The target is a Bacterial toxin 35 domain-containing protein from Bacillota.

Target sequence: MEVKKSNHHWEKLVPDKNWGKIKEMIIDVVQNGADIPYKSVSSRVKMVNGYLVQVTYKKLPDGTIRISDAWVK

Starting nanobody, numbered sequentially along the chain: QVQLQESGGGLVQAGGSLRLSCAVSGSISSITTMGWYRQAPGKQREFVASISRNGYTRYRDSVKGRFTISRDNAKNTVYLQMNSLKPEDTAVYYCNATEAELQDLEIKGNYWGQGTQVTVSS

Structure prediction before any mutation:
Amino acid sequence: MEVKKSNHHWEKLVPDKNWGKIKEMIIDVVQNGADIPYKSVSSRVKMVNGYLVQVTYKKLPDGTIRISDAWVK
Amino acid sequence: QVQLQESGGGLVQAGGSLRLSCAVSGSISSITTMGWYRQAPGKQREFVASISRNGYTRYRDSVKGRFTISRDNAKNTVYLQMNSLKPEDTAVYYCNATEAELQDLEIKGNYWGQGTQVTVSS
Repeated sequence: MEVKKSNHHWEKLVPDKNWGKIKEMIIDVVQNGADIPYKSVSSRVKMVNGYLVQVTYKKLPDGTIRISDAWVK
Repeated sequence: QVQLQESGGGLVQAGGSLRLSCAVSGSISSITTMGWYRQAPGKQREFVASISRNGYTRYRDSVKGRFTISRDNAKNTVYLQMNSLKPEDTAVYYCNATEAELQDLEIKGNYWGQGTQVTVSS
């Protein structure tokens, strides 16, 4: 998965790199974050414990939100 | 059809405690995150606490140490234990449930209860 890559800096927020915690943060950003312009894709950002977390996603025709990528800035 | 039912709200004196419950019923098989939000008159709805299926919790800073969120995955129920209540906690508390597929990171649904009033008098 793209979101697990080492250049995504999850250790800043989740030192043990617990994937369950990372997924929860990603879902929180999509649901509670602010829309921002980012390339040609849908994206949201939220401050999480002192760091900005950005998520990109796609809305599918059935209303499902598929998360494409996420990283700590 | 998905329904969220909150209970446990009421009137309490400052320094007191309340325990909110919210049960999710209907045809949901994959609730991943449950939580609580609140809205006071004239203000925007704000995050209070959330808990993932794996038990990872998050709290608004102003409630850390006073509020505890927990869940029963077998019953799809979330609880909010509210201690040391302050007048500033007065709000309608809304239950929230997220249906997601975690292997593919897909959010399938996001559901809200009708709210339960919490009033903290001084």

All structures and effects on binding here are computed from a model's assessment of the interface, rather than measured.

## Step 1: L102P

The predicted effect of L102P, in CDR3, is negative. The binder's Leu102 makes a backbone hydrogen bond to target Lys23, and with proline the complex cannot be modelled reliably. Proline lacks an amide hydrogen and restricts the backbone, either of which could upset this loop.

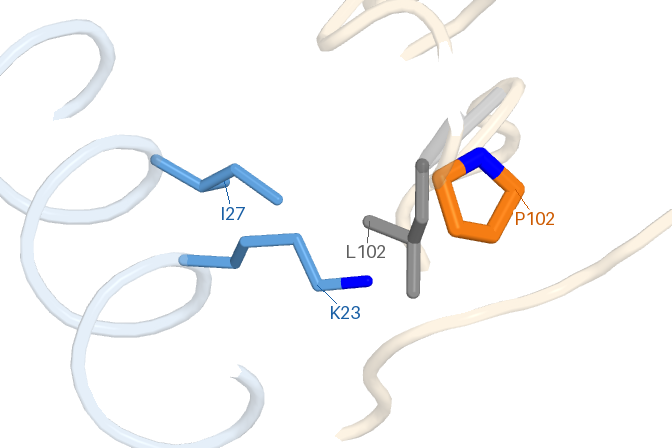
L102P beside Lys23 and Ile27, with the old side chain in gray, the new one in orange and target residues in blue. Each close-up shows one of several predicted models, with close polar atoms joined by dashes; the description keeps to bonds found in a majority of the models.

## Step 2: T98V

T98V, also in CDR3, has a positive predicted effect and enters the parent sequence. Threonine lies against target Gln31 and hydrogen-bonds to it, whereas valine only grazes Gln31 and Ile27. The binder's Asn96 now bonds to Gln31, which may let a nonpolar side chain sit near Ile27 at little cost.

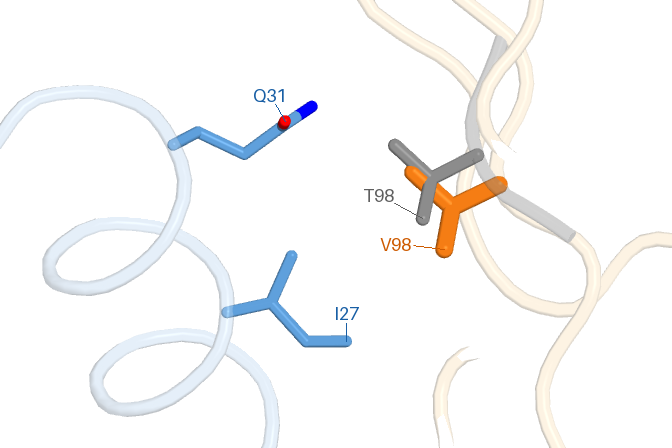
T98V with target Ile27 and Gln31.

## Step 3: T33Y

For T33Y in CDR1, the prediction is negative. Tyrosine rests on target Glu24 and Ile27 but gives up threonine's hydrogen bond to Glu24. Binder Ser52 and Arg58 also lose their packing against Glu24 and Asp28, respectively, suggesting that the ring disturbs CDR2 in this setting.

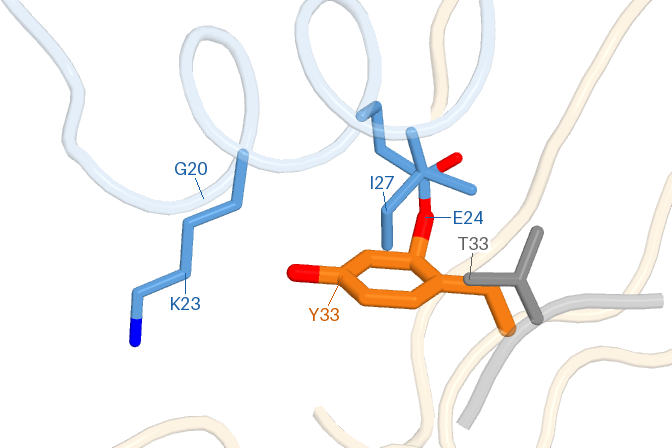
T33Y near target Gly20, Lys23, Glu24 and Ile27.

## Step 4: T33N, Y56H, E106Q, N110Q

Together, T33N, Y56H, E106Q and N110Q are predicted to be neutral, so the parent sequence stays. Binder position 33 loses its hydrogen bond to target Glu24, while His56 in CDR2 gains one, replacing tyrosine's contacts with target Asn18, Gly20 and Lys21. In CDR3, Gln106 stays against target Arg66 without the salt bridge, and Gln110 preserves the bond to Gln31. Gains and losses may simply cancel.

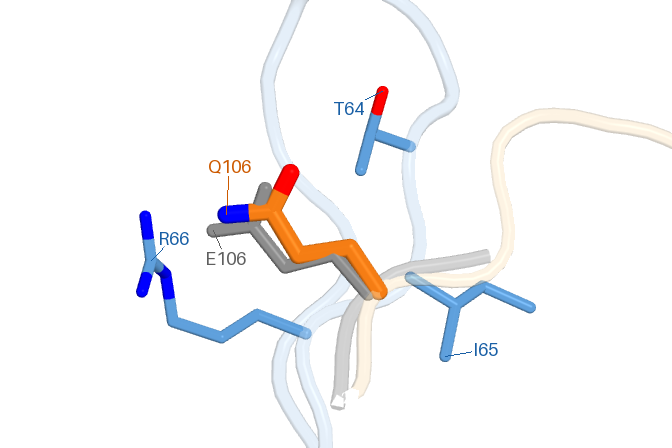
E106Q with target Thr64, Ile65 and Arg66.

## Step 5: S52K

S52K in CDR2 has a negative predicted effect. Lysine might seem a natural partner for target Glu24, yet it hardly contacts the residue that serine sits against. Binder Thr33 also loses its hydrogen bond to Glu24. The long side chain probably fits too poorly to exploit its charge.

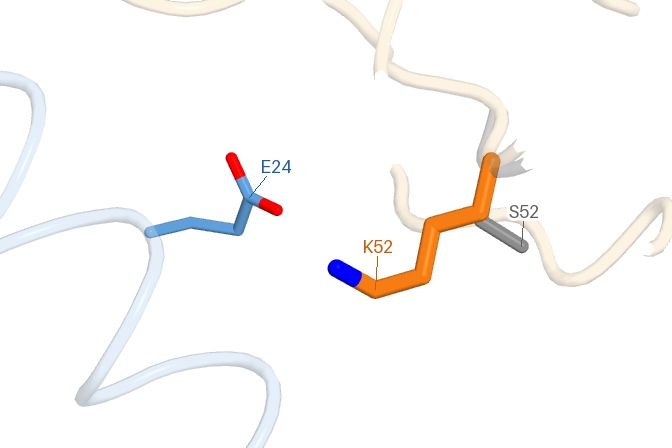
S52K and target Glu24, with the old binder superimposed on the new pose.

## Step 6: T57I

The predicted effect of T57I is strongly positive, and the mutation is carried forward. Neither side chain at this CDR2 position contacts the target consistently. Nearby, however, binder Ser52 and Asn54 gain hydrogen bonds to target Glu24, including one from the Asn54 backbone, while Thr33 loses its own. Isoleucine may act indirectly, by changing how the loop sits.

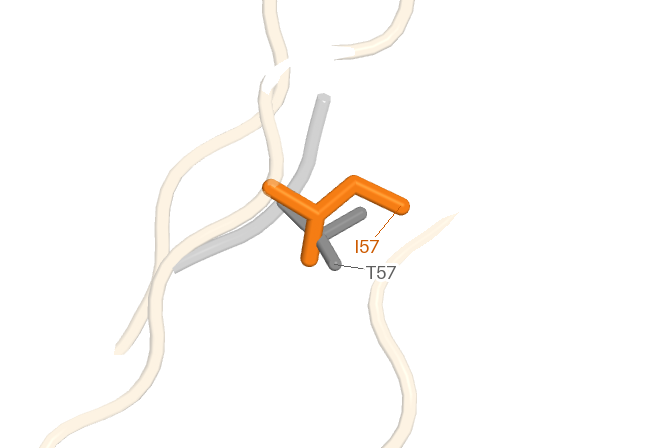
T57I, with the old binder superimposed on the new pose and no target residue close enough to draw.

## Step 7: N96D

At the base of CDR3, N96D gives a negative prediction. Asparagine hydrogen-bonds to target Gln31; aspartate makes no lasting contact, and binder Asn110 loses its bond to Gln31 too. The site appears to prefer a neutral amide, which can donate hydrogen bonds as well as accept them.

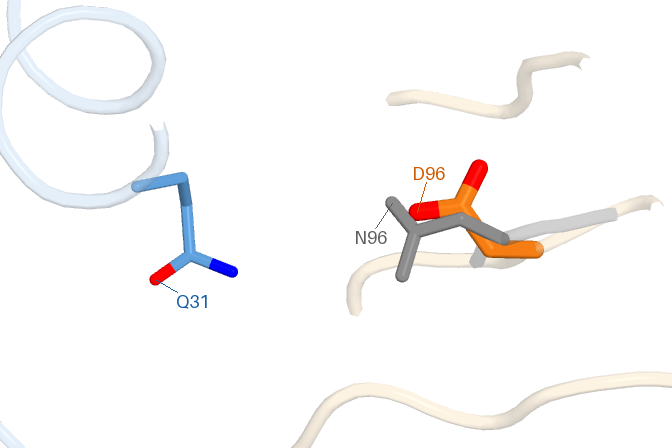
N96D beside target Gln31.

## Step 8: N54Q, R58H, E106F, I107H

Combining N54Q, R58H, E106F and I107H has a strongly negative predicted effect. No dependable pose emerges. In the parent sequence, Asn54 bonds to target Glu24, Arg58 and Glu106 form salt bridges with target Asp28 and Arg66, and Ile107 covers target Ile27 and Val30. With CDR2 and CDR3 both altered, no single mutation can be blamed.

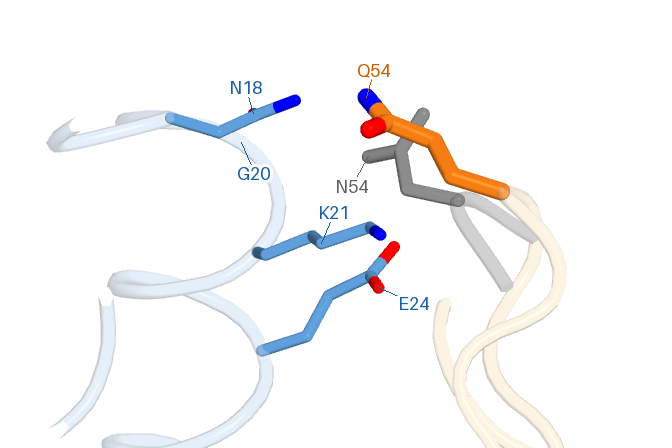
N54Q overlaid on the earlier pose, near target Asn18, Gly20, Lys21 and Glu24.

## Step 9: T33Y

T33Y returns, now alongside Ile57, and its predicted effect is strongly negative. Thr33 has no stable target contact here, and tyrosine adds one with Ile27. But binder Asn54 loses its packing and backbone bond to target Glu24, and Tyr56 leaves target Met25. Again, the ring seems to conflict with this version of CDR2.

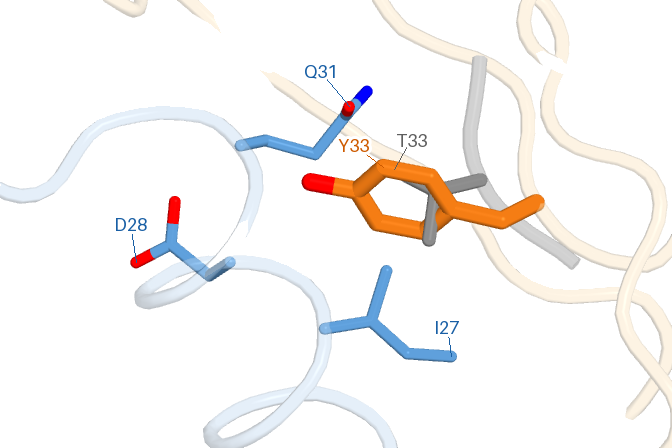
T33Y with target Ile27, Asp28 and Gln31.

## Step 10: I107M

The prediction for I107M in CDR3 is negative. Methionine keeps the backbone bond to target Ile65 and the contact with Ile27, but packs against Ile65 in place of Val30. Losing Val30, or having to order a more flexible side chain, could account for the cost.

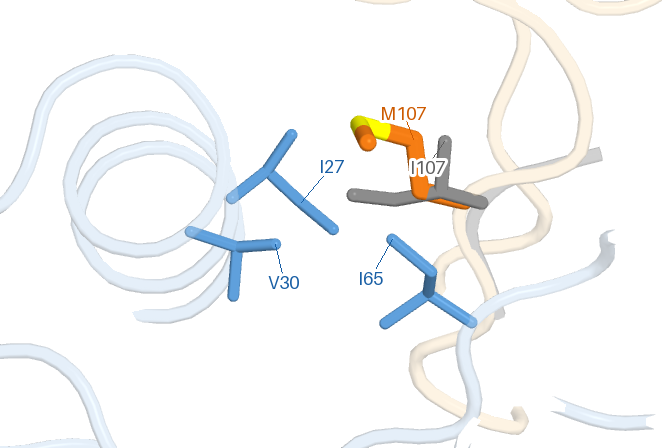
I107M among target Ile27, Val30 and Ile65.

## Step 11: S52N

S52N produces a large negative predicted effect. Like serine, asparagine touches target Glu24 and hydrogen-bonds to it, so its own contacts do not explain the result. Binder Asn54, however, loses its hold on Glu24, suggesting that even modest extra bulk at position 52 displaces the neighbouring turn.

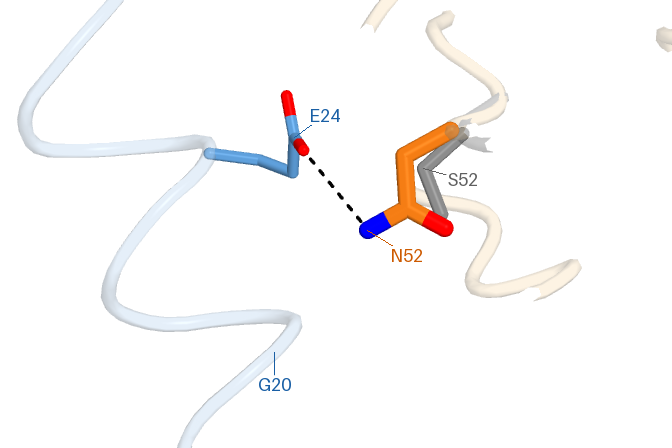
S52N near target Gly20 and Glu24, with the old binder superimposed on the new pose.

## Step 12: L105N

With L105N in CDR3, the predicted effect is strongly negative. Leucine nestles against target Val3, Lys23 and Ile67. Asparagine keeps the backbone bond to Ile67 but trades that packing for Met1. The pose shifts, and binder Ser52 and Asn54 lose their bonds to target Glu24. A polar amide is probably a poor match for this largely hydrophobic patch.

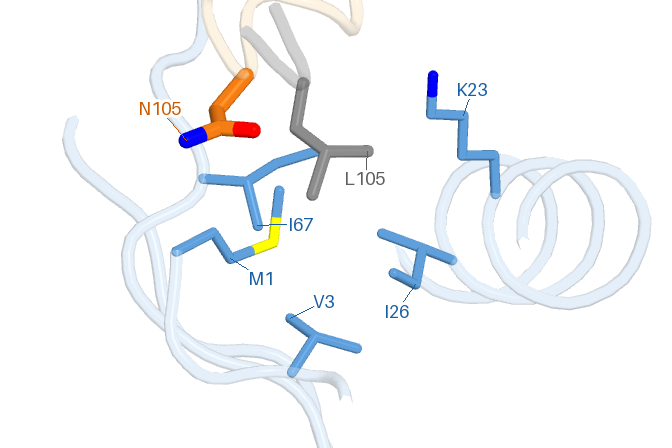
L105N with target Met1, Val3, Lys23, Ile26 and Ile67.

## Step 13: G55N, Y56E, L105T, E106M

The set G55N, Y56E, L105T and E106M is predicted to be strongly negative. The binder cannot be placed with confidence, leaving only the old contacts to interpret. In CDR2, Gly55 skims target Glu24, and a glutamate replacing Tyr56 could be repelled by the Glu24 and Asp28 that tyrosine touches. CDR3 loses both its well-packed leucine and its salt bridge to target Arg66. Any of these changes might contribute.

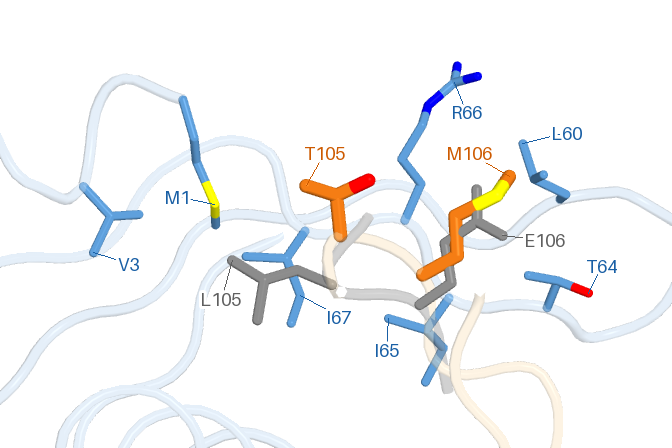
L105T and E106M near target Val3, Thr64, Arg66 and Ile67.

## Step 14: T33Y, N54G, R58T, I107Y

T33Y, N54G, R58T and I107Y together have a positive predicted effect, and all four join the parent sequence. Where Thr33 had no steady partner, Tyr33 lies along target Glu24, Ile27 and Asp28 and hydrogen-bonds to the Glu24 backbone. Binder Gly54 retains only the backbone bond to Glu24. Thr58 gives up arginine's salt bridge with target Asp28, but also removes a positive charge near target Lys46.

In CDR3, Tyr107 preserves isoleucine's contacts, including target Val30, and adds packing against Gln31 and Ile65 and a hydrogen bond to Gln31. The smaller CDR2 residues may accommodate Tyr33, which was unfavorable alone, or Tyr107 may outweigh its cost. This step cannot separate those possibilities.

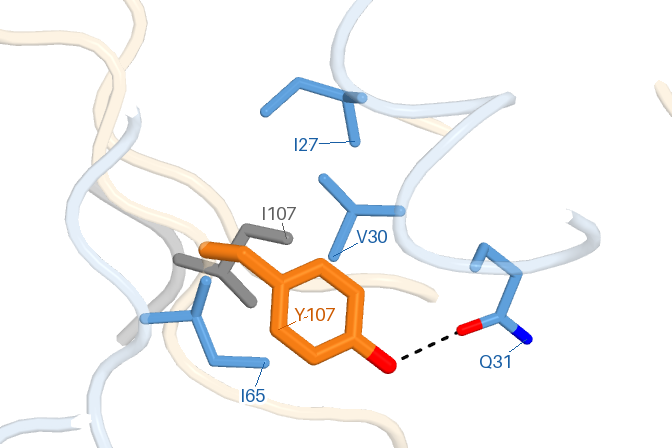
I107Y with target Ile27, Val30, Gln31 and Ile65.

## Step 15: S52L

A strongly negative predicted effect follows from S52L. Leucine still touches target Glu24, but its side chain cannot replace serine's hydrogen bond. Binder Tyr33 also leaves Glu24 and Asp28 for Gln31 and Asn32, farther along the target helix. As with lysine and asparagine, excess size is a plausible cause.

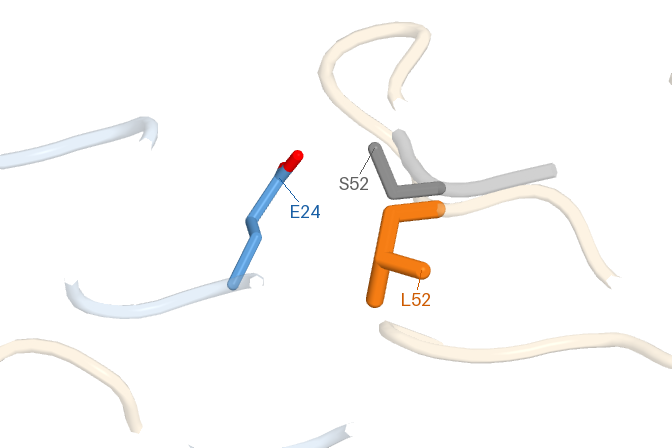
S52L beside target Glu24.

## Step 16: R53G, Y56I, E106R, K108G

For R53G, Y56I, E106R and K108G, the joint predicted effect is strongly negative. The model settles on no reliable arrangement. In the parent sequence, Arg53 brushes target Glu24, Tyr56 rests on Met25, and Lys108 lies against Thr64. Reversing the charge of binder Glu106 could turn its salt bridge with target Arg66 into repulsion, although that mutation is not tested alone.

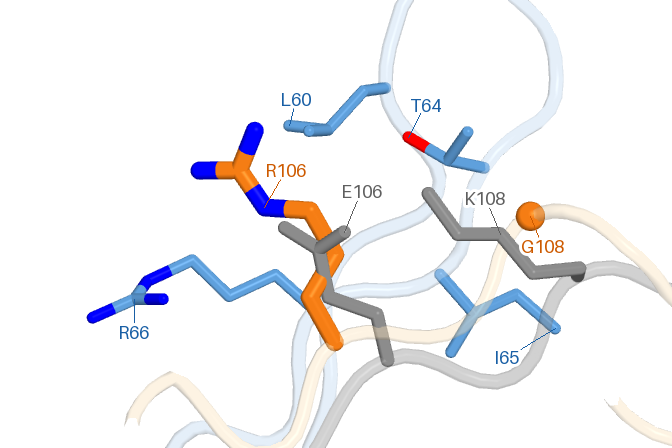
E106R and K108G near target Leu60, Thr64, Ile65 and Arg66.

## The resulting design

The best design comes from step 14. It carries T33Y, N54G, T57I, R58T, T98V and I107Y, whose combined predicted effect relative to the start is strongly positive.

Final sequence: QVQLQESGGGLVQAGGSLRLSCAVSGSISSITYMGWYRQAPGKQREFVASISRGGYITYRDSVKGRFTISRDNAKNTVYLQMNSLKPEDTAVYYCNAVEAELQDLEYKGNYWGQGTQVTVSS

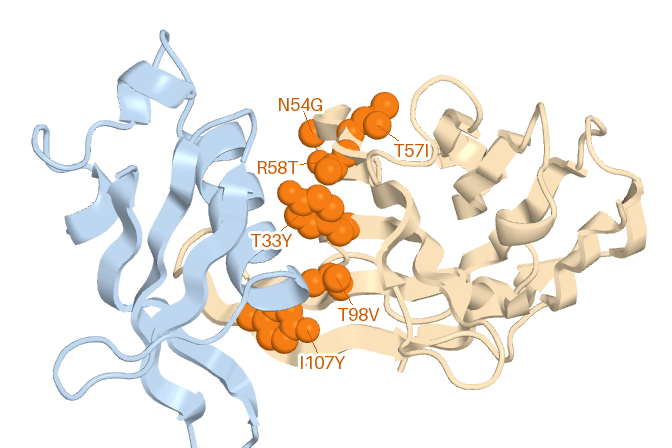
The final complex, with the target in pale blue, the binder in pale orange and side chains that differ from the start as orange spheres.

The predictions favor a binder that engages both the target helix from Lys23 to Asn32 and the strand from Thr64 to Ile67. In CDR3, the backbones of positions 105 and 107 pair with target Ile67 and Ile65. Position 105 is best served by a hydrophobic side chain such as leucine, and 107 by one that reaches target Val30, as isoleucine and tyrosine do. Between them, Glu106 complements target Arg66, though glutamine is tolerated in one combination.

Along the helix, the favored binder offers target Gln31 neutral hydrogen-bonding partners in Tyr37, Asn96, Tyr107 and Asn110, with nonpolar Val98 alongside. It holds target Glu24 through a small, polar Ser52 and the backbone at 54, apparently helped by Ile57 from outside the interface. Tyr33 is supported only in company with Gly54, Thr58 and Tyr107.

The predictions argue against larger residues at binder position 52, aspartate at 96, proline at 102, asparagine at 105 and methionine at 107. They also favor judging each mutation across the whole interface, since a new local contact often comes with losses nearby.